Reshaping a minibinder for a Shouchella helix-turn-helix protein

The starting design was a 90-residue helical minibinder that laid its first and third helices against a helix-turn-helix domain-containing protein from Shouchella. The structures and outcomes described here came from computer prediction, and none was measured in a lab.

Target sequence: MHLTAEQVAAIRRVFALSQRKFAESIGVSDTYVYFVETGQKPISSKVSAKVVEVYGIDAERLSEIMTIAKTYNLPDKVTG

Starting binder: SDSTERQIALVIKLMVKRIDELMREFRRAAKRSSSEAEEAIKSADENFKKFKKIRSLYLNKQISTKEAVRELLGIMLDLRRIIRKLEKLQ

Computed backbone of the complex, before any changes:
Amino acid sequence: MHLTAEQVAAIRRVFALSQRKFAESIGVSDTYVYFVETGQKPISSKVSAKVVEVYGIDAERLSEIMTIAKTYNLPDKVTG
Amino acid sequence: SDSTERQIALVIKLMVKRIDELMREFRRAAKRSSSEAEEAIKSADENFKKFKKIRSLYLNKQISTKEAVRELLGIMLDLRRIIRKLEKLQ
């Protein structure tokens, strides 16, 4: 499974995580997360696989996340 | 790997924190809800029971970290949908 920038952002937002805390959870810089989410850098297959593994993402869960993110207009960086 | 296991443990901590926040948000929303919210409230209570069970199993090392993270993700997403349903009834 390879995640798009939109899917990465949706995962982070459903968790109400800042870009910094999300980056920490997957072992990358917050600058890298920013560049991926703004479309300035494609997400690497290695980093995509790390997100999928540590957040327990499968096809069903990803579909649920995308529906929630699109339907509920979740805040970008902070709800908690 | 050891690095991945530590990353999953961090994500579990973040999920527990987020679920606690959602439970509080749910309770606030449920106080303002009508009788039409009974189904959503029952569904939330089932998720609260499951959360307590999964957290206990995780803390007692009776469930793997990967199984715990998958279960907590499902609980979190269910609660997010339930809260939205309550908000639409407002």

Helix 1 ran from the target's Lys50 and Val54, past Tyr55 and Ser25, to Leu17 and Phe15. Helix 3 also touched Phe15, then continued along the target's Ile65, Ile68 and Tyr72. Salt bridges joined the binder's Lys66 and Arg81 to the target's Glu53 and Glu64, respectively. Each step made substitutions in the best design so far, the incumbent, and was judged against it.

The first step combined Q7W and M76Y. The binder's Gln7 had hydrogen-bonded to the target's Lys50 and touched Ile26 and Val54, while Met76 lay against the target's Val14 and Phe15. Following these substitutions, the binder was predicted to bind far less tightly. It could not be placed reliably on the target. Either aromatic ring may have been too bulky for its site.

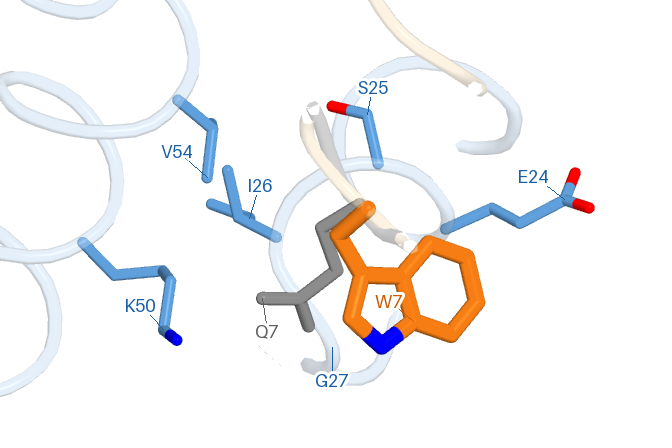
Q7W overlaid on the incumbent's pose near the target's Ile26, Lys50 and Val54, with the old side chain gray, the new one orange and target residues blue. Only one of the repeated predictions is pictured each time, with dashes for its possible hydrogen bonds; only those that persist from model to model count as bonds in the text.

Next came Q7E and V11Y, changing that same glutamine and a valine that rested on the target's Val54 and Tyr55. The pair greatly weakened predicted binding and left no dependable pose. Glutamate might have suited the target's Lys50, so crowding by the tyrosine was a plausible cause, though burying a new charge could also have hurt.

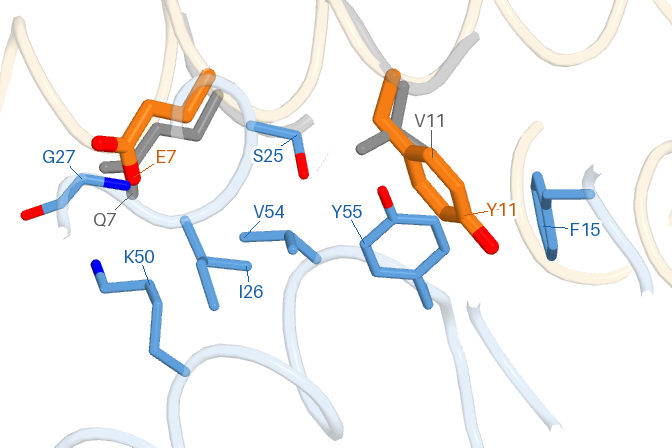
V11Y and Q7E overlaid on the incumbent's pose, with the target's Lys50, Val54 and Tyr55.

L10I and M76Q altered a leucine lying on the target's Glu24 and Ser25, and the methionine on Val14 and Phe15. With both in place, the modelled binder bound more weakly. Ile10 kept only Ser25, Gln76 kept only Phe15, and the binder's Leu14 lost the target's Lys21. Thinner packing on both helices was the likely cost.

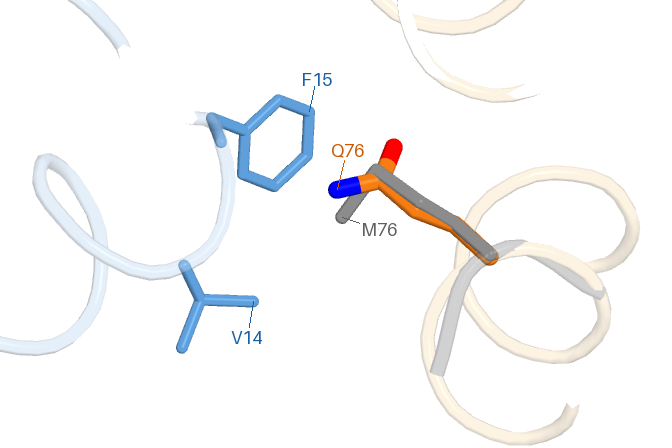
M76Q beside the target's Val14 and Phe15.

G74V added a side chain where the binder's glycine had just grazed the target's Arg61. Once it was made, the binder was expected to grip more loosely than the incumbent. Val74 did pack against Arg61, but the binder's Arg81 lost its hold on the target's Ile68. The added bulk may have nudged helix 3, trading one contact for another.

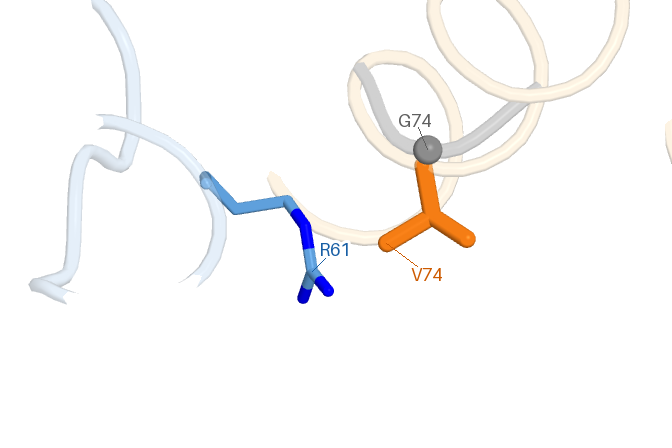
G74V beside the target's Arg61.

K42A changed a helix 2 lysine with no lasting target contact, and R70K an arginine that only brushed the target's Gly56 and Arg61. Of the two designs, the better predicted binder was the variant, which became the incumbent. Ala42 stayed clear of the target and Lys70 remained marginal, so the contacts did not explain the gain.

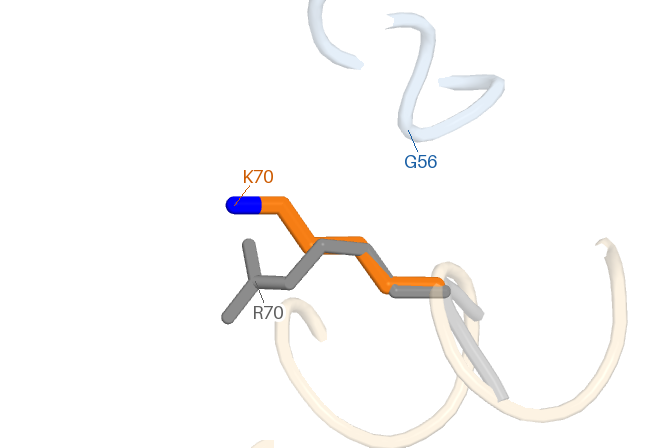
R70K near the target's Gly56.

V11K and V69I followed. The binder's Val11 sat on the target's Val54 and Tyr55, and in this incumbent Val69 only skimmed those residues and Gly56. After the change, the binder was predicted to bind much less tightly, with no trustworthy pose. A long, charged lysine on a hydrophobic patch seemed the likelier culprit, but it was not tested alone.

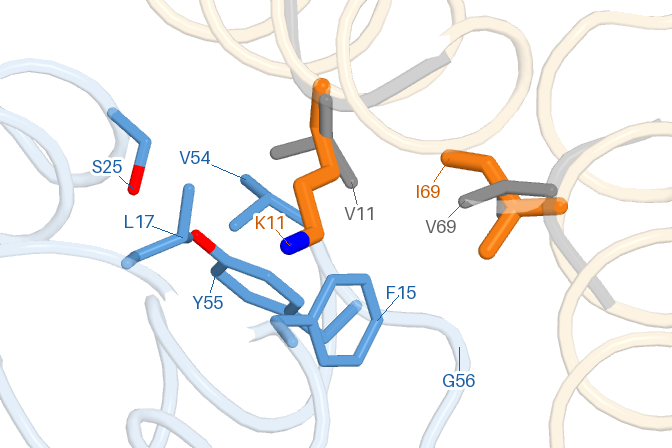
V11K and V69I overlaid on the incumbent's pose, with the target's Phe15, Val54 and Tyr55.

The next step made K70D, G74W and L77N on helix 3. Lys70 and Gly74 had been at the fringe near the target's Arg61, whereas Leu77 packed against its Ile65 and Ile68. The trio sharply weakened computed binding, and no convincing complex emerged. Asparagine would cover those isoleucines poorly, and tryptophan brought great bulk to a position where even valine had been unfavorable.

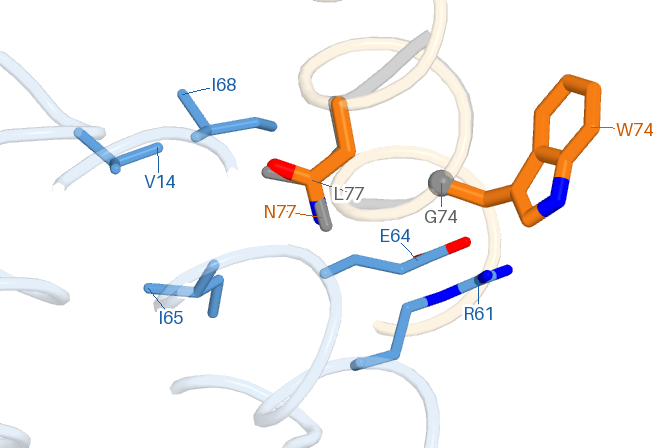
L77N and G74W overlaid on the incumbent's pose, with the target's Arg61, Ile65 and Ile68.

V11A, K66H and R80V changed the valine on the target's Val54 and Tyr55, the lysine paired with Glu53, and an arginine lying across Ile68 and Tyr72. The resulting binder was predicted to bind about as strongly as before and was not kept. Ala11 retained Tyr55, His66 hydrogen-bonded to Glu53, and Val80 retained Ile68. The binder's Met15 also reached the target's Tyr55, and Arg18 bonded to the backbone of its Val14, perhaps offsetting the smaller side chains.

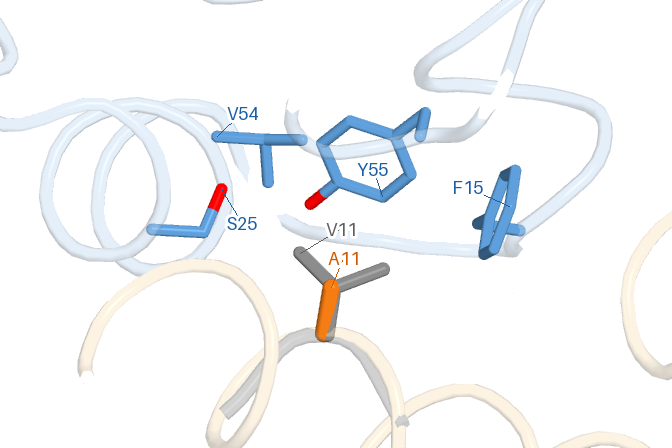
V11A with the target's Phe15, Val54 and Tyr55.

K66V, on its own, replaced the lysine that formed the salt bridge with the target's Glu53. With it made, the binder was expected to grip far more loosely. It settled in a different pose, with Val66 against the target's Phe15 and Tyr55. Since histidine had been tolerated, a polar partner for Glu53 may have helped keep this binder in register.

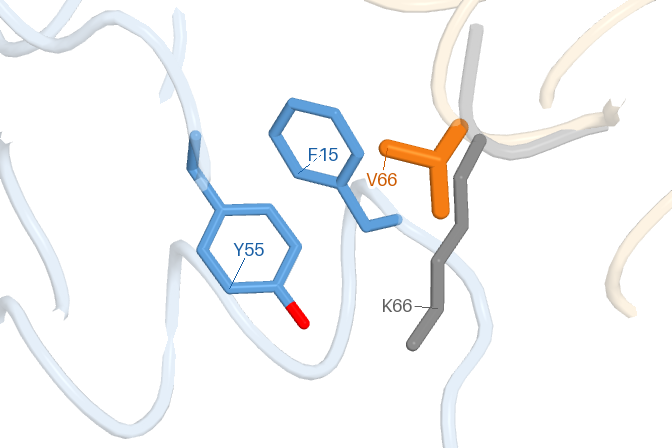
K66V with the target's Phe15 and Tyr55, the earlier binder overlaid on the variant's pose.

M76Q returned alongside R80I, changing the methionine on the target's Val14 and Phe15 and the arginine on Ile68 and Tyr72. Neither incumbent nor variant was the clearly better predicted binder, so the incumbent stayed. Gln76 touched only Phe15, Ile80 preserved the arginine's packing, and the binder's Arg18 again bonded to the target's Val14 backbone. Glutamine was thus tolerable here, which cast some suspicion on L10I in the earlier pairing.

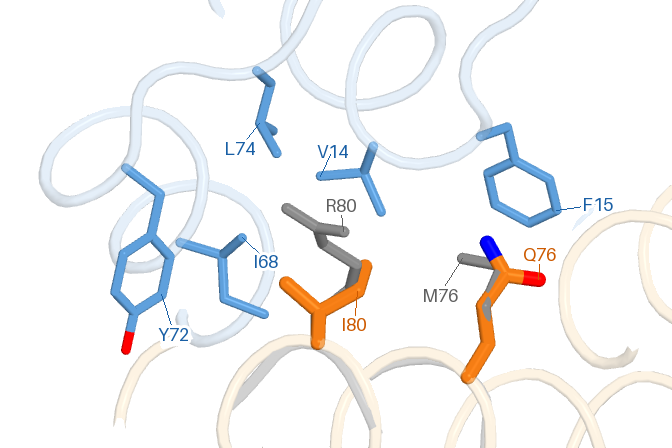
R80I and M76Q with the target's Val14, Phe15, Ile68 and Tyr72.

L14A, R81M and E87T came together. The binder's Leu14 had packed on the target's Leu17 and Lys21, Arg81 had paired with Glu64 and touched Ile68, and Glu87 had hardly reached Tyr72. Following these substitutions, the binder was predicted to bind far less tightly, and its placement became uncertain. Losing a hydrophobic contact and a salt bridge at once could have accounted for that.

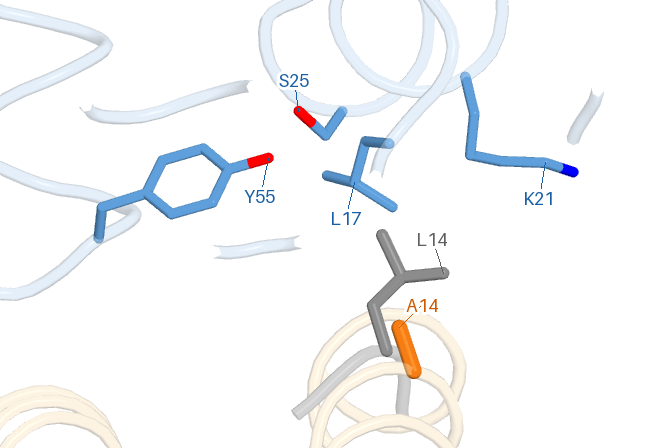
L14A overlaid on the incumbent's pose, with the target's Leu17 and Lys21.

D2A changed an aspartate near the binder's N-terminus that made no steady contact with the target. It had no appreciable effect on predicted binding and was not adopted. Ala2 was equally detached, consistent with a position outside the interface.

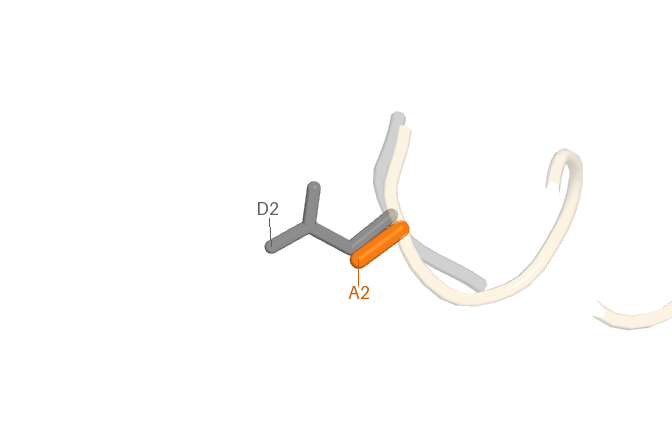
D2A, with no target residue close enough to be drawn.

Q7N, L73Y and R80Y altered the glutamine bonded to the target's Lys50, a leucine on Phe15 and Arg61, and the arginine on Ile68 and Tyr72. The modelled binder then bound more weakly. Asn7 touched the target's Ser25 and Val54 but lost the Lys50 bond. Tyr73 spread to Tyr55, Ile57 and Ile65, while Tyr80 added Val14 and Leu74 and a hydrogen bond to the Val14 backbone. The lost Lys50 bond or strain around either ring may have outweighed the broader contact.

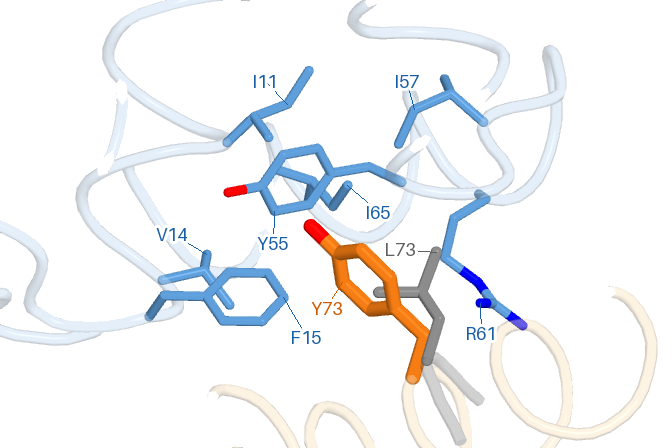
L73Y with the target's Phe15, Tyr55, Ile57, Arg61 and Ile65.

L73Q and I83V changed that leucine on the target's Phe15 and Arg61, plus an isoleucine just within reach of Tyr72. Once they were made, the binder was expected to grip much more loosely, and no reliable pose was found. A polar amide against the Phe15 ring was the more obvious mismatch, although I83V may have contributed.

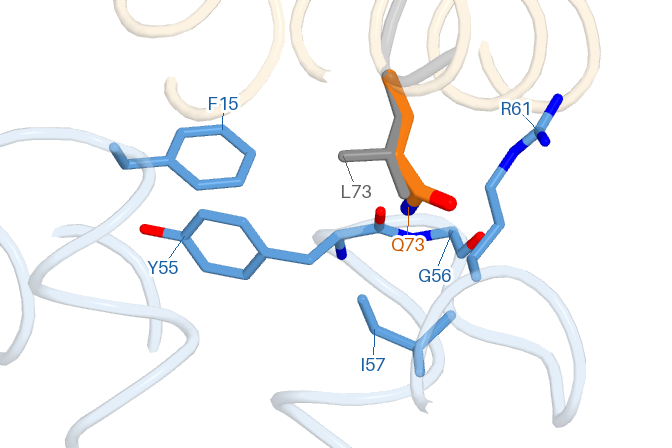
L73Q overlaid on the incumbent's pose, with the target's Phe15, Tyr55 and Arg61.

R80Y was then tried alone, again replacing the arginine across the target's Ile68 and Tyr72. Of the two designs, the variant was the better predicted binder and took over as incumbent. Tyr80 packed among the target's Val14, Ile68, Tyr72 and Leu74 and hydrogen-bonded to the Val14 backbone. The binder's Leu73 and Leu77 gained the target's Ile57 and Arg61, respectively, while Met76 gave up Val14 and Arg81 gave up Ile68. A ring that filled the hydrophobic pocket and anchored its hydroxyl probably offered what valine and isoleucine could not. The earlier setback now pointed to Q7N, L73Y or both.

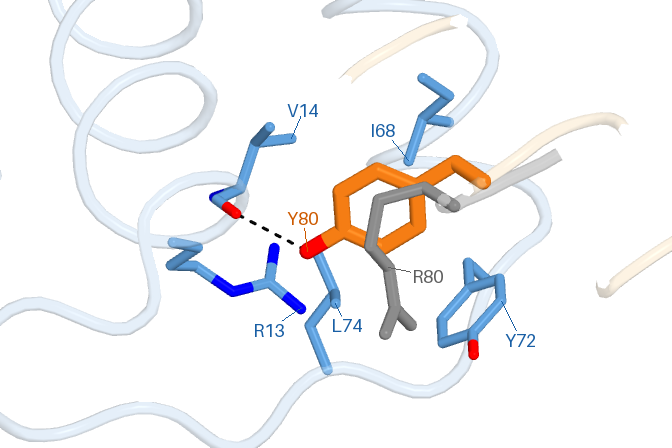
R80Y with the target's Val14, Ile68, Tyr72 and Leu74.

L14F and K49A changed the leucine on the target's Leu17 and Lys21 and a helix 2 lysine away from the interface. Following them, the binder was predicted to bind more tightly, and both were carried forward. Phe14 kept the same partners, and Ala49 made no stable contact. The ring may have covered Leu17 and the aliphatic stem of Lys21 more fully, though its share of the gain was not isolated.

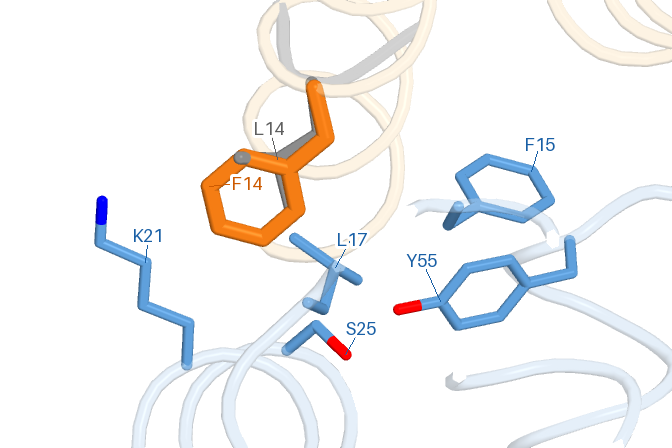
L14F with the target's Phe15, Leu17 and Lys21.

A30K, V69Y and R84L changed an alanine off the interface, a valine now resting on the target's Tyr55, and an arginine that just grazed Thr71. Together they improved predicted binding and were kept. Tyr69 packed against the target's Phe15 and Tyr55 and hydrogen-bonded to the Tyr55 backbone, Leu84 covered Thr71 and Tyr72, and Lys30 stayed clear. The binder's Val11 traded Val54 for Phe15, and Gln7 lost some packing but kept its Lys50 bond. Better cover of the target's aromatic residues was the likely benefit, with no single substitution shown to be responsible.

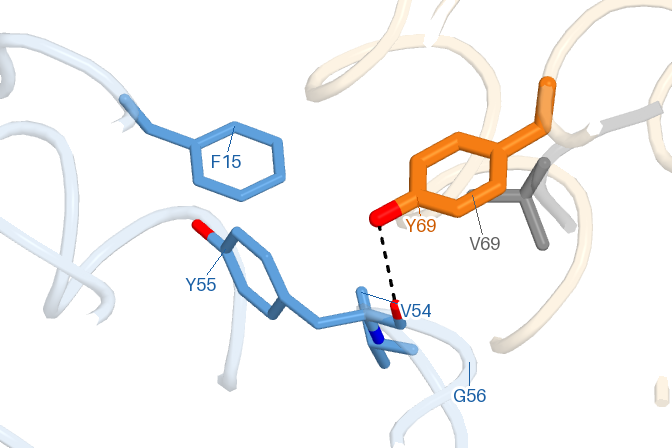
V69Y with the target's Phe15, Val54, Tyr55 and Gly56.

That design was the overall best. It carried A30K, K42A, K49A, L14F, R70K, R80Y, R84L and V69Y, had a confidently modelled interface, and was predicted to bind far better than the start.

Final binder: SDSTERQIALVIKFMVKRIDELMREFRRAKKRSSSEAEEAIASADENFAKFKKIRSLYLNKQISTKEAYKELLGIMLDLYRIILKLEKLQ

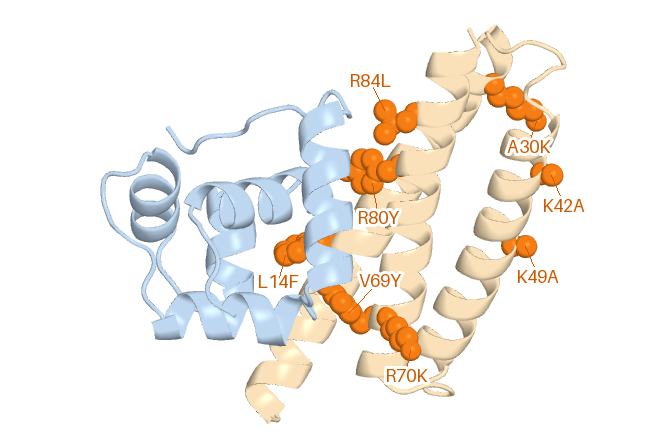
The whole final complex, with the target pale blue, the binder pale orange and side chains that differ from the start as orange spheres.

For this target, the predictions favored hydrophobic cover around its Phe15 and Tyr55, supplied by the binder's compact Val11, along with Met15, Tyr69, Leu73 and Met76. They also favored tyrosine at binder position 80, the only gain traced to a single substitution, flanked by Leu77 on the target's Ile68 and Leu84 on Tyr72. Both new tyrosines combined ring packing with a hydrogen bond to the target's backbone. Position 14 appeared to want a large hydrophobic side chain against the target's Leu17.

At the edges, the predictions favored keeping the binder's Gln7 for the target's Lys50 and Arg81 for Glu64. A polar residue at binder position 66 also looked safer than valine, although its salt bridge was absent from the final interface. They disfavored valine at 74 and, less certainly because these came in combinations, lysine or tyrosine at 11, alanine at 14, polar amides at 73 and 77, and aromatic bulk at 7, 73, 74 or 76. Extra contact seemed to pay only where the target had room for it.